# Self-Test: Nanobody Swaps Against a DUF1844 Domain

The target is a DUF1844 domain-containing protein from the Bacteroidota/Chlorobiota group.

Target sequence: MEKVNELFKSLVYSFHFQTMMNLGKIKNPVSDKIEKDLNAAEMSIDILEMLKTKTAGNLDESEVRFLDAVLTEVRMNYASEKSKPEEITDSGKEEEKNT

Starting binder, a nanobody (VHH): QVQLVESGGGLVQAGASLRLSCAASGSYFKFMIRAAGWYRQAPGKQRELVAAIQLIPNITNYADSVKGRFTISRDRAKNMVYLQMNSLKPEDTAVYYCNFYMSEGIKLGLSWGQGTQVTVSS

Computed backbone of the complex, before any changes:
Amino acid sequence: MEKVNELFKSLVYSFHFQTMMNLGKIKNPVSDKIEKDLNAAEMSIDILEMLKTKTAGNLDESEVRFLDAVLTEVRMNYASEKSKPEEITDSGKEEEKNT
Amino acid sequence: QVQLVESGGGLVQAGASLRLSCAASGSYFKFMIRAAGWYRQAPGKQRELVAAIQLIPNITNYADSVKGRFTISRDRAKNMVYLQMNSLKPEDTAVYYCNFYMSEGIKLGLSWGQGTQVTVSS
Repeated sequence: MEKVNELFKSLVYSFHFQTMMNLGKIKNPVSDKIEKDLNAAEMSIDILEMLKTKTAGNLDESEVRFLDAVLTEVRMNYASEKSKPEEITDSGKEEEKNT
Repeated sequence: QVQLVESGGGLVQAGASLRLSCAASGSYFKFMIRAAGWYRQAPGKQRELVAAIQLIPNITNYADSVKGRFTISRDRAKNMVYLQMNSLKPEDTAVYYCNFYMSEGIKLGLSWGQGTQVTVSS
């Protein structure tokens, strides 16, 4: 038991939640709407990947499995959302970069 | 299965205060709440958002009709969410529901409570 382990899992859960909201997979509870923001989703995934790199060799087995499971899910959902038809405007070019 | 239980409803006079509480049963889910909301539904009306909180980052939102009177908050130690309702008006009469977005492993789920009646008499 350690508060540190609980804080780490809570941090990973928070980025998981933020990513799924930004991918449009869950309603944004503050706005009460489904809102997609693929740039924000990509940034949250990058942060999770950074956490994996910076914590390598310093996590217990359950923390490694959890972080890897979260990363697998958010990467899959990001790829799925990136492949969907989207508006093609000059303002929308950032979404193509995320593919 | 996670069950949410609202409490703290009742009959009060206009101008009074009430505090609603929402708790999740099951110890693991109590530590993994990501966001919560309070909704209300008056007879013949659609359910409407009253207040919501996202915990990390800590962001809150309120319906215009309750701003300045209601406050959503969380007790992290008890894994509970509250709605402090001040300066109650007859228009606040409704069944109040809470919901939680909760995590268990990679599973992220939305759960609803059964509702608690709030009645505000003039």

Every structure and outcome below is computed, not measured, so real experiments could disagree; residues are numbered sequentially along each chain.

## Arg34 to Gly with Ala52 to Ser

Does the mutant with Arg34 to Gly in CDR1 and Ala52 to Ser in CDR2 bind the target more tightly than the working design, here the starting binder?

Prediction: No, less tightly. In the working design, Arg34 hydrogen-bonds to the backbone of the target's Ser10 and to Ser14, and packs on Tyr13 and Phe17. Ala52 only grazes Pro29 and Val30. The model finds no trustworthy placement for the mutant, so its new contacts cannot be read. Glycine has no side chain to replace what arginine does, which probably contributes. The working design stays unchanged.

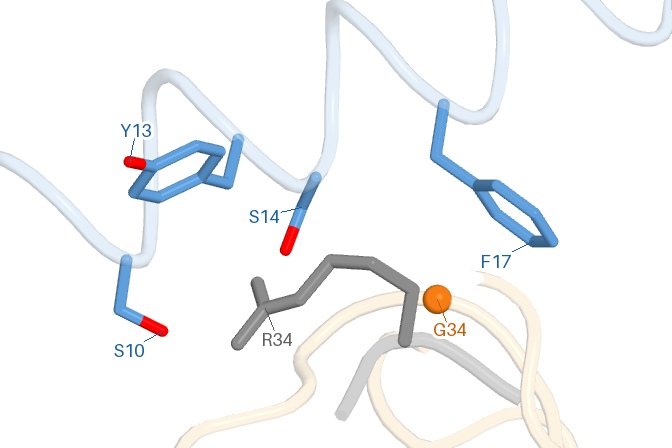
Arg34 to Gly, laid onto the earlier design's pose near target residues Ser10, Tyr13, Ser14 and Phe17, with the old side chain gray, the new one orange and the target's residues blue. These views use one predicted model apiece and draw its polar contacts as dashes; a bond that most other predictions lack is treated as absent in the text.

## Arg34 to Ser with Asn61 to Ser

Is the mutant with Arg34 to Ser in CDR1 and Asn61 to Ser in CDR2 predicted to bind the target more strongly?

Prediction: Yes, it appears to bind more strongly. Ser34 gives up arginine's hydrogen bonds and keeps only packing on the target's Phe17. Residue 61 still packs on Val30 but loses its hydrogen bond to that residue's backbone, while the binder's Met32 gains packing on Ser10. The contact list alone would not suggest a gain. One possible reason is that serine avoids the cost of burying arginine's charge. The swaps are not separated, and both join the working design.

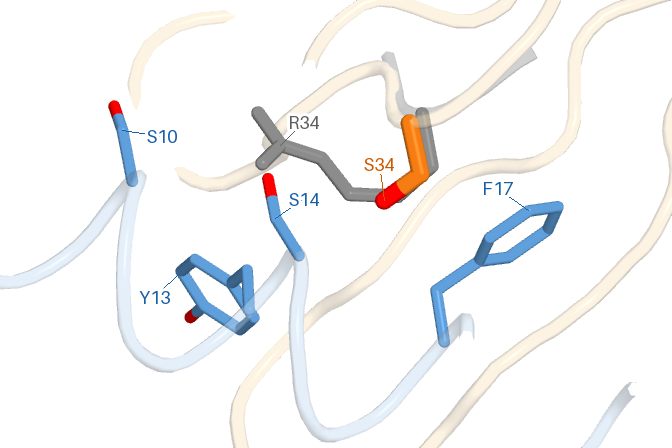
Arg34 to Ser beside target residues Ser10, Tyr13, Ser14 and Phe17.

## Ala35 to Gly with Gly105 to Tyr

What do Ala35 to Gly in CDR1 and Gly105 to Tyr in CDR3, made together, do to affinity for the target?

Prediction: They lower it, by a wide margin. Ala35 packs on the target's Phe17 and Pro29, and the backbone of Gly105 hydrogen-bonds to Tyr13. The mutant yields no pose worth trusting, so neither contact can be followed. Tyrosine puts a large ring where glycine has no side chain, and crowding is a reasonable suspicion, but the pair cannot be split. Neither swap is kept.

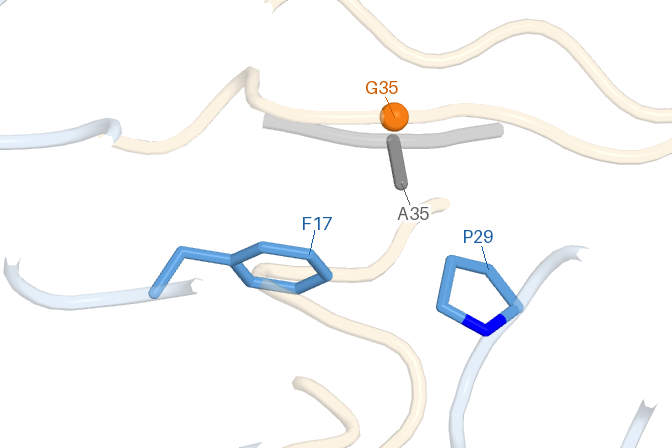
Ala35 to Gly, laid onto the earlier design's pose near target residues Phe17 and Pro29.

## Pro57 to Thr with Gly105 to Leu

Is the mutant with Pro57 to Thr in CDR2 and Gly105 to Leu in CDR3 an upgrade?

Prediction: No, a large downgrade. Pro57 merely brushes the target's Gln18, so it has little contact to lose. Gly105 matters more on paper, through its backbone hydrogen bond to Tyr13. The model cannot settle on a pose for the mutant. Leucine's added bulk may disturb the loop, though threonine's share is unknown. The working design keeps Pro57 and Gly105.

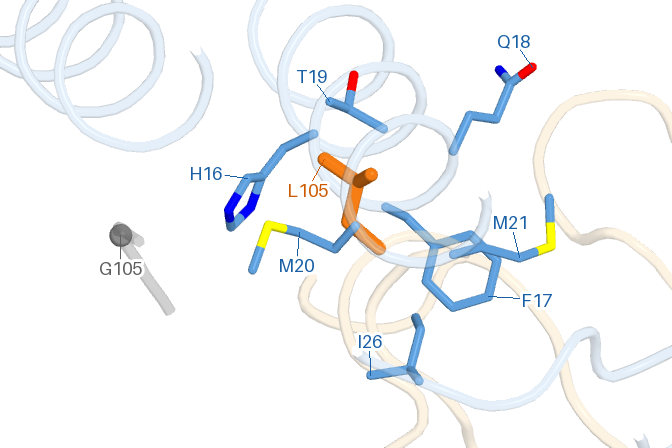
Gly105 to Leu, laid onto the earlier design's pose near target residues His16, Phe17, Gln18, Thr19, Met20, Met21 and Ile26.

## Gln54 to Tyr with Ile56 to Ser

Does the mutant with Gln54 to Tyr and Ile56 to Ser, both in CDR2, bind the target more tightly than the working design does?

Prediction: No, far less tightly. Gln54 packs on the target's Phe17. Ile56 packs on Ser14, and its backbone hydrogen-bonds to Gln18. No reliable pose emerges for the mutant. Serine is smaller and more polar than isoleucine, so lost nonpolar packing may be part of the cause, but tyrosine at 54 could be equally to blame. Both swaps are dropped.

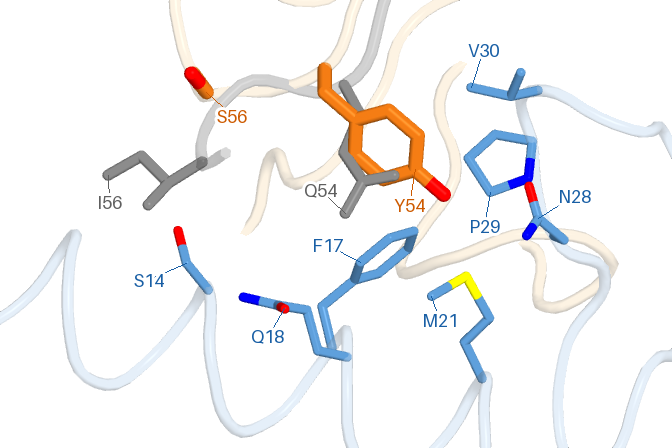
Gln54 to Tyr and Ile56 to Ser, laid onto the earlier design's pose near target residues Ser14, Phe17, Gln18, Met21, Asn28, Pro29 and Val30.

## Ser34 to Gln with Ser103 to His

Is the mutant with Ser34 to Gln in CDR1 and Ser103 to His in CDR3 predicted to bind the target more strongly?

Prediction: Yes, it appears to bind more strongly. Ser34 touches only the target's Phe17, whereas Gln34 packs on Tyr13 as well. Ser103 packs on Tyr13 alone; His103 covers Tyr13, His16 and Phe17 and hydrogen-bonds to His16. Histidine's aromatic ring, able to pack and hydrogen-bond, plausibly suits this patch, though credit is shared. Both swaps enter the working design.

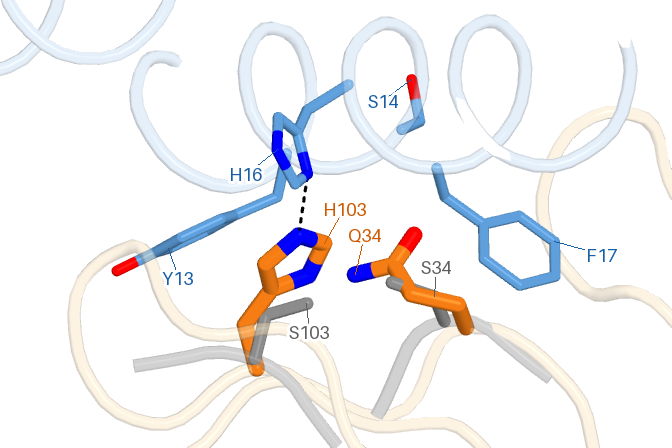
Ser34 to Gln and Ser103 to His beside target residues Tyr13, Ser14, His16 and Phe17.

## Ile56 to Thr with Ser61 to Leu

What do Ile56 to Thr and Ser61 to Leu, both in CDR2, do to affinity for the target?

Prediction: They lower it substantially. Thr56 still packs on the target's Ser14, as Ile56 does. Ser61 hydrogen-bonds to the backbone of Val30; Leu61 trades that bond for packing on the same residue. Gln34 also loses its packing on Tyr13. These changes look too small to account for so large a drop, so the cause stays open. The working design retains Ile56 and Ser61.

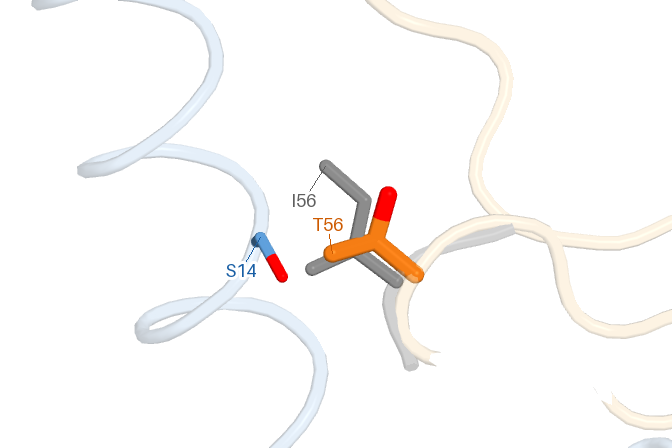
Ile56 to Thr beside target residue Ser14.

## Phe29 to Thr with Ser61 to Phe

Is the mutant with Phe29 to Thr in CDR1 and Ser61 to Phe in CDR2 an upgrade?

Prediction: No, more of a sidegrade. Residue 29 has no steady contact with the target before or after. Phe61 packs on Val30 but lacks serine's hydrogen bond to that residue's backbone. Nonpolar packing may roughly repay the lost bond. Since Leu61 makes the same trade, this result shifts some suspicion for the previous drop toward Thr56, without proving it. Neither swap is adopted.

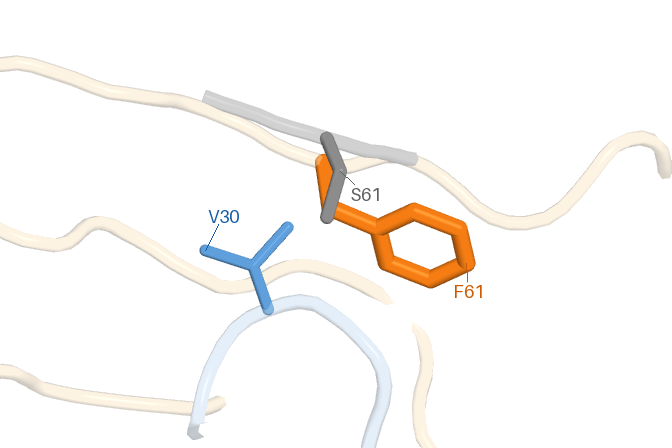
Ser61 to Phe beside target residue Val30.

## Gly105 to Ile

Does the mutant with the single swap Gly105 to Ile, in CDR3, bind the target more tightly than the working design does?

Prediction: No, far less tightly. Here nothing else changes, so the loss belongs to this position. The backbone of Gly105 hydrogen-bonds to the target's Tyr13, and the mutant has no dependable pose in which to look for that bond. A bulky, branched, nonpolar side chain probably fits poorly at this point in the loop. Glycine stays.

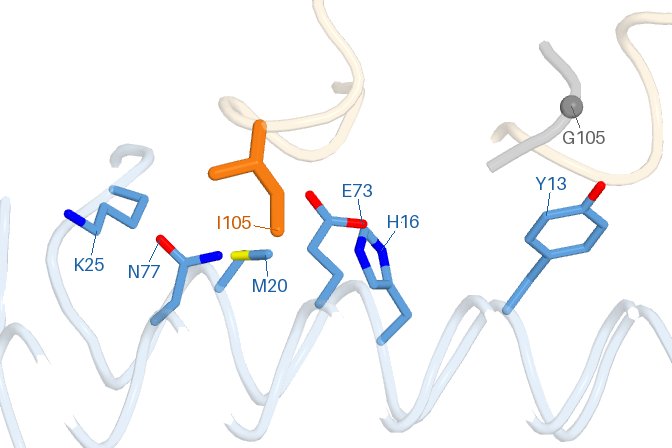
Gly105 to Ile, laid onto the earlier design's pose near target residues Tyr13, His16, Met20, Lys25, Glu73 and Asn77.

## Phe29 to Tyr, Ala52 to Leu, His103 to Arg and Leu108 to Ile

Is the mutant with Phe29 to Tyr in CDR1, Ala52 to Leu in CDR2, and His103 to Arg and Leu108 to Ile in CDR3 predicted to bind the target more strongly?

Prediction: No, it appears to bind far more weakly. Two of these residues are well engaged: His103 packs on the target's Tyr13, His16 and Phe17 and hydrogen-bonds to His16, while Leu108 packs on His16, Phe17, Met20 and Ile26. The mutant's pose is too uncertain to compare. Arginine lacks histidine's aromatic ring, a possible factor among four. None of the swaps is carried forward.

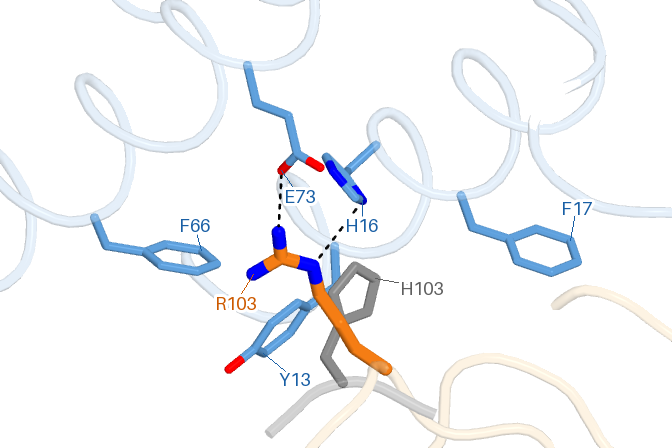
His103 to Arg beside target residues Tyr13, His16, Phe17, Phe66 and Glu73.

## Pro57 to Ser with Ile59 to Ala

What do Pro57 to Ser and Ile59 to Ala, both in CDR2, do to affinity for the target?

Prediction: They lower it greatly. Ile59 packs on the target's Val30, but Ala59 hardly reaches it. Ser57 has no steady contact, where Pro57 had only a faint one with Gln18. Phe31 gains packing on Glu6 and Ser10, and Ser61 on Val30, yet Ala35 loses Phe17 and His103 no longer packs on His16. Alanine's smaller nonpolar surface is a likely contributor. Pro57 and Ile59 remain.

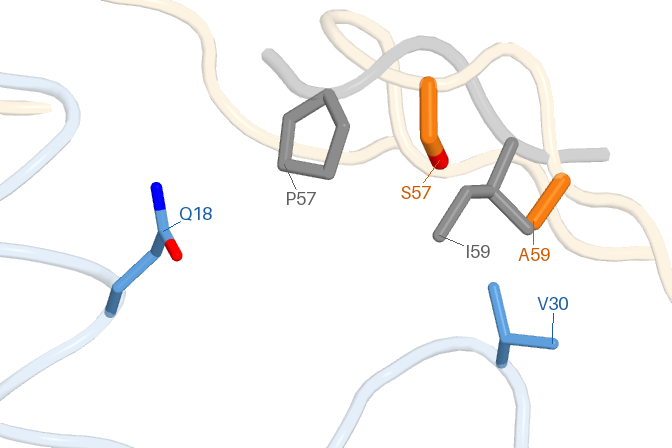
Pro57 to Ser and Ile59 to Ala beside target residues Gln18 and Val30.

## Ile106 to Val with Leu108 to Met

Is the mutant with Ile106 to Val and Leu108 to Met, both in CDR3, an upgrade?

Prediction: No, a downgrade. Met108 keeps all of leucine's packing, on the target's His16, Phe17, Met20 and Ile26. Ile106 packs on Phe66 and Ala69, while Val106 makes only glancing contact with His16, Ala69, Val70 and Glu73. Met32 also loses its packing on Tyr13. Valine's smaller side chain may explain the looser fit at 106, but the swaps are not separated. The working design does not change.

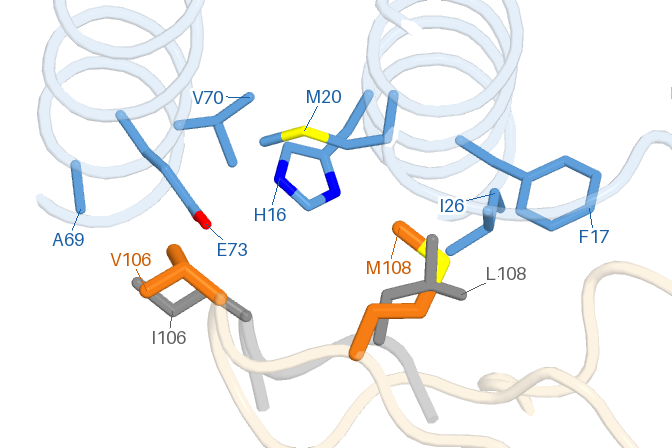
Ile106 to Val and Leu108 to Met beside target residues His16, Phe17, Met20, Ile26, Ala69, Val70 and Glu73.

## Gly105 to Arg with Ile106 to Glu

Does the mutant with Gly105 to Arg and Ile106 to Glu, both in CDR3, bind the target more tightly than the working design does?

Prediction: No, just as tightly. Arg105 makes no steady contact, and the backbone hydrogen bond to the target's Tyr13 now comes from Glu106, which also packs on Tyr13 and Phe66. Met32 gains packing on Lys9; His103 loses its packing on His16. The replacement hydrogen bond may help offset the losses. Not every side chain at 105 is therefore ruinous, at least beside Glu106. Neither swap is kept.

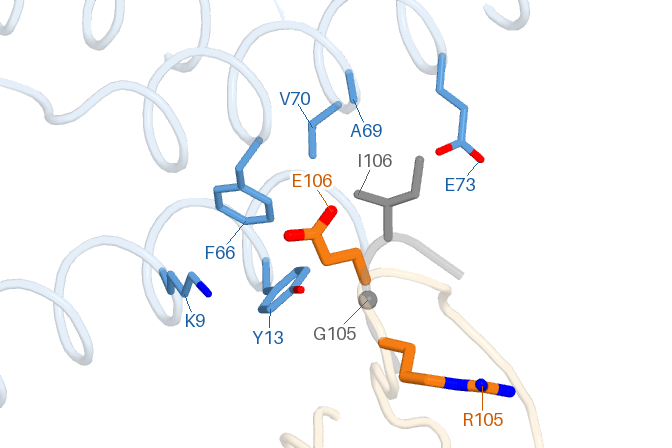
Gly105 to Arg and Ile106 to Glu beside target residues Lys9, Tyr13, Phe66, Ala69, Val70 and Glu73.

## Gln34 to Tyr with Ile56 to Tyr

Is the mutant with Gln34 to Tyr in CDR1 and Ile56 to Tyr in CDR2 predicted to bind the target more strongly?

Prediction: No, it appears to bind far more weakly. Tyr34 keeps packing on the target's Tyr13 and Phe17 and adds Ser14; Tyr56 still packs on Ser14. The contacts do not explain the fall. Two large rings might strain the fit, but that is only a guess. Gln34 and Ile56 stay.

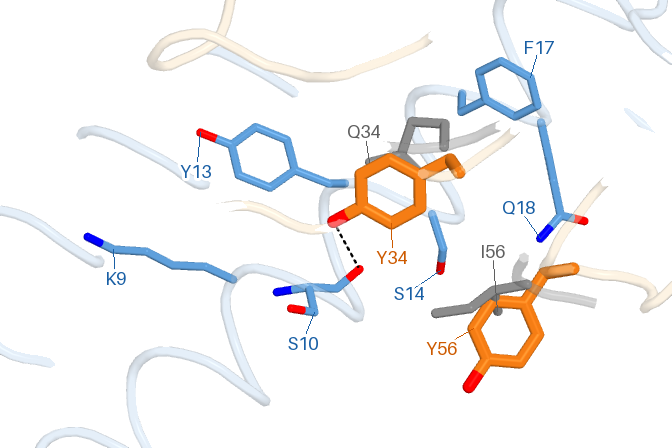
Gln34 to Tyr and Ile56 to Tyr beside target residues Lys9, Ser10, Tyr13, Ser14, Phe17 and Gln18.

## Met32 to Phe

What does Met32 to Phe, a single swap in CDR1, do to affinity for the target?

Prediction: It raises it. Met32 packs on the target's Tyr13; Phe32 packs on Tyr13, Lys9 and Ser10. The broad aromatic ring likely suits this stretch of helix, covering more of it than methionine does. With no other change, the credit is clear, and Phe32 joins the working design.

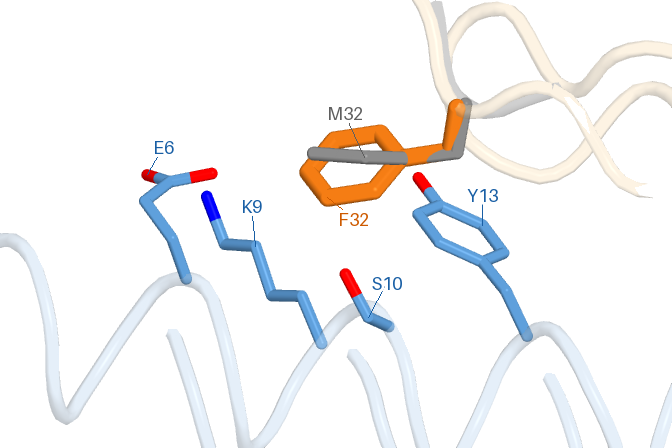
Met32 to Phe beside target residues Glu6, Lys9, Ser10 and Tyr13.

## Ser61 to Asn, Tyr101 to Ile, Ile106 to Asp and Leu110 to Glu

Is the mutant with Ser61 to Asn in CDR2, and Tyr101 to Ile, Ile106 to Asp and Leu110 to Glu in CDR3, an upgrade?

Prediction: Yes, an upgrade. Leu110 has no steady contact, whereas Glu110 packs on the target's Lys27 and forms a salt bridge with it. Ile101 keeps tyrosine's packing on Phe17, Ile26 and Pro29 and adds Lys27. Asn61 retains the hydrogen bond to Val30's backbone and adds packing there. Asp106 gives up Ala69 and Val70 for a faint touch on Tyr13.

Elsewhere, Tyr39 and Asn99 gain hydrogen bonds to Lys27 and Gln54 packs on Pro29, while Gln34 loses Tyr13 and Ala35 loses Phe17. Opposite charges at Glu110 and Lys27 offer a plausible reason for the gain, though four swaps share it. All four are carried forward.

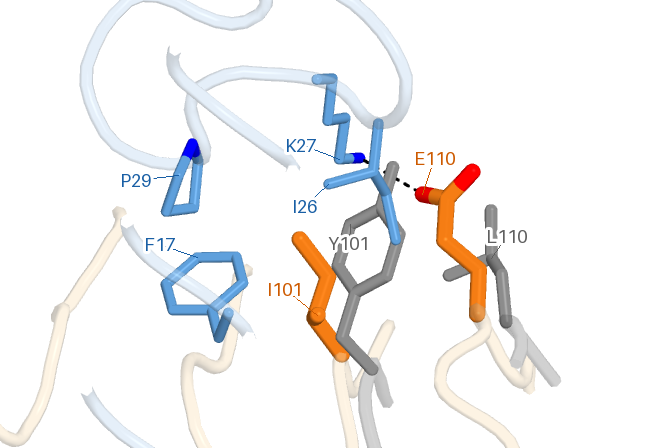
Tyr101 to Ile and Leu110 to Glu beside target residues Phe17, Ile26, Lys27 and Pro29.

## Phe32 to Leu, His103 to Asn, Gly105 to Trp and Asp106 to Glu

Does the mutant with Phe32 to Leu in CDR1, and His103 to Asn, Gly105 to Trp and Asp106 to Glu in CDR3, bind the target more tightly than the working design does?

Prediction: No, far less tightly. Phe32 packs on the target's Lys9, Ser10 and Tyr13; His103 packs on Tyr13 and His16 and hydrogen-bonds to His16; Gly105 supplies its backbone bond to Tyr13. The mutant has no believable pose. Losing two aromatic rings while adding tryptophan's bulk at 105 may all count, but no single swap can be blamed. All four are rejected.

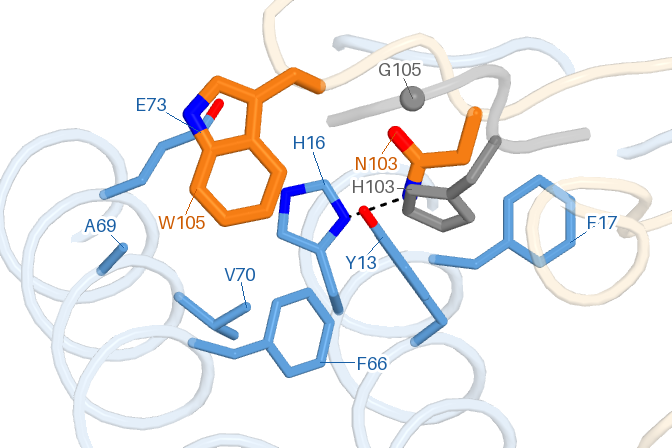
His103 to Asn and Gly105 to Trp beside target residues Tyr13, His16, Phe17, Phe66, Ala69, Val70 and Glu73.

## The Final Design

The overall best is the working design with Phe32, Gln34, Ile101, His103, Asp106 and Glu110 in place of the starting residues; position 61 is back to its original Asn. It is predicted to bind far better than the starting binder, with a confident modelled interface.

Final sequence: QVQLVESGGGLVQAGASLRLSCAASGSYFKFFIQAAGWYRQAPGKQRELVAAIQLIPNITNYADSVKGRFTISRDRAKNMVYLQMNSLKPEDTAVYYCNFIMHEGDKLGESWGQGTQVTVSS

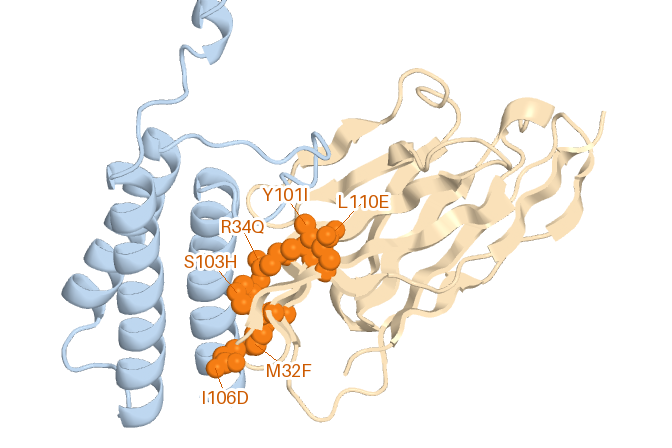
The whole final complex, with the target pale blue, the binder pale orange and the side chains that differ from the start shown as orange spheres.

## What This Target Wants from a Binder

On the target's helices, the predictions favor an aromatic side chain at binder position 32, over Lys9, Ser10 and Tyr13; Phe beats Met there in a clean comparison. His103 suits Tyr13 and His16, and Gln34 suits Phe17, though they arrived together. Leu108 fills the nonpolar patch of His16, Phe17, Met20 and Ile26, and its replacements were tried only in losing groups.

Around the target's loop, the predictions favor nonpolar side chains at 59 and 101, against Val30 and against Phe17, Ile26 and Pro29 respectively, plus an acid at 110 to pair with Lys27. Position 61 is more forgiving: Asn, Ser and Phe all appear in competitive designs. So is 106, where Ile, Glu and Asp do.

The clearest thing to avoid is Ile at 105. Tyr, Leu and Trp there also accompany large predicted losses, while Arg is tolerated alongside Glu106. Keeping Ile56 also looks prudent, since Ser, Thr and Tyr each appear in much weaker pairs, though never alone.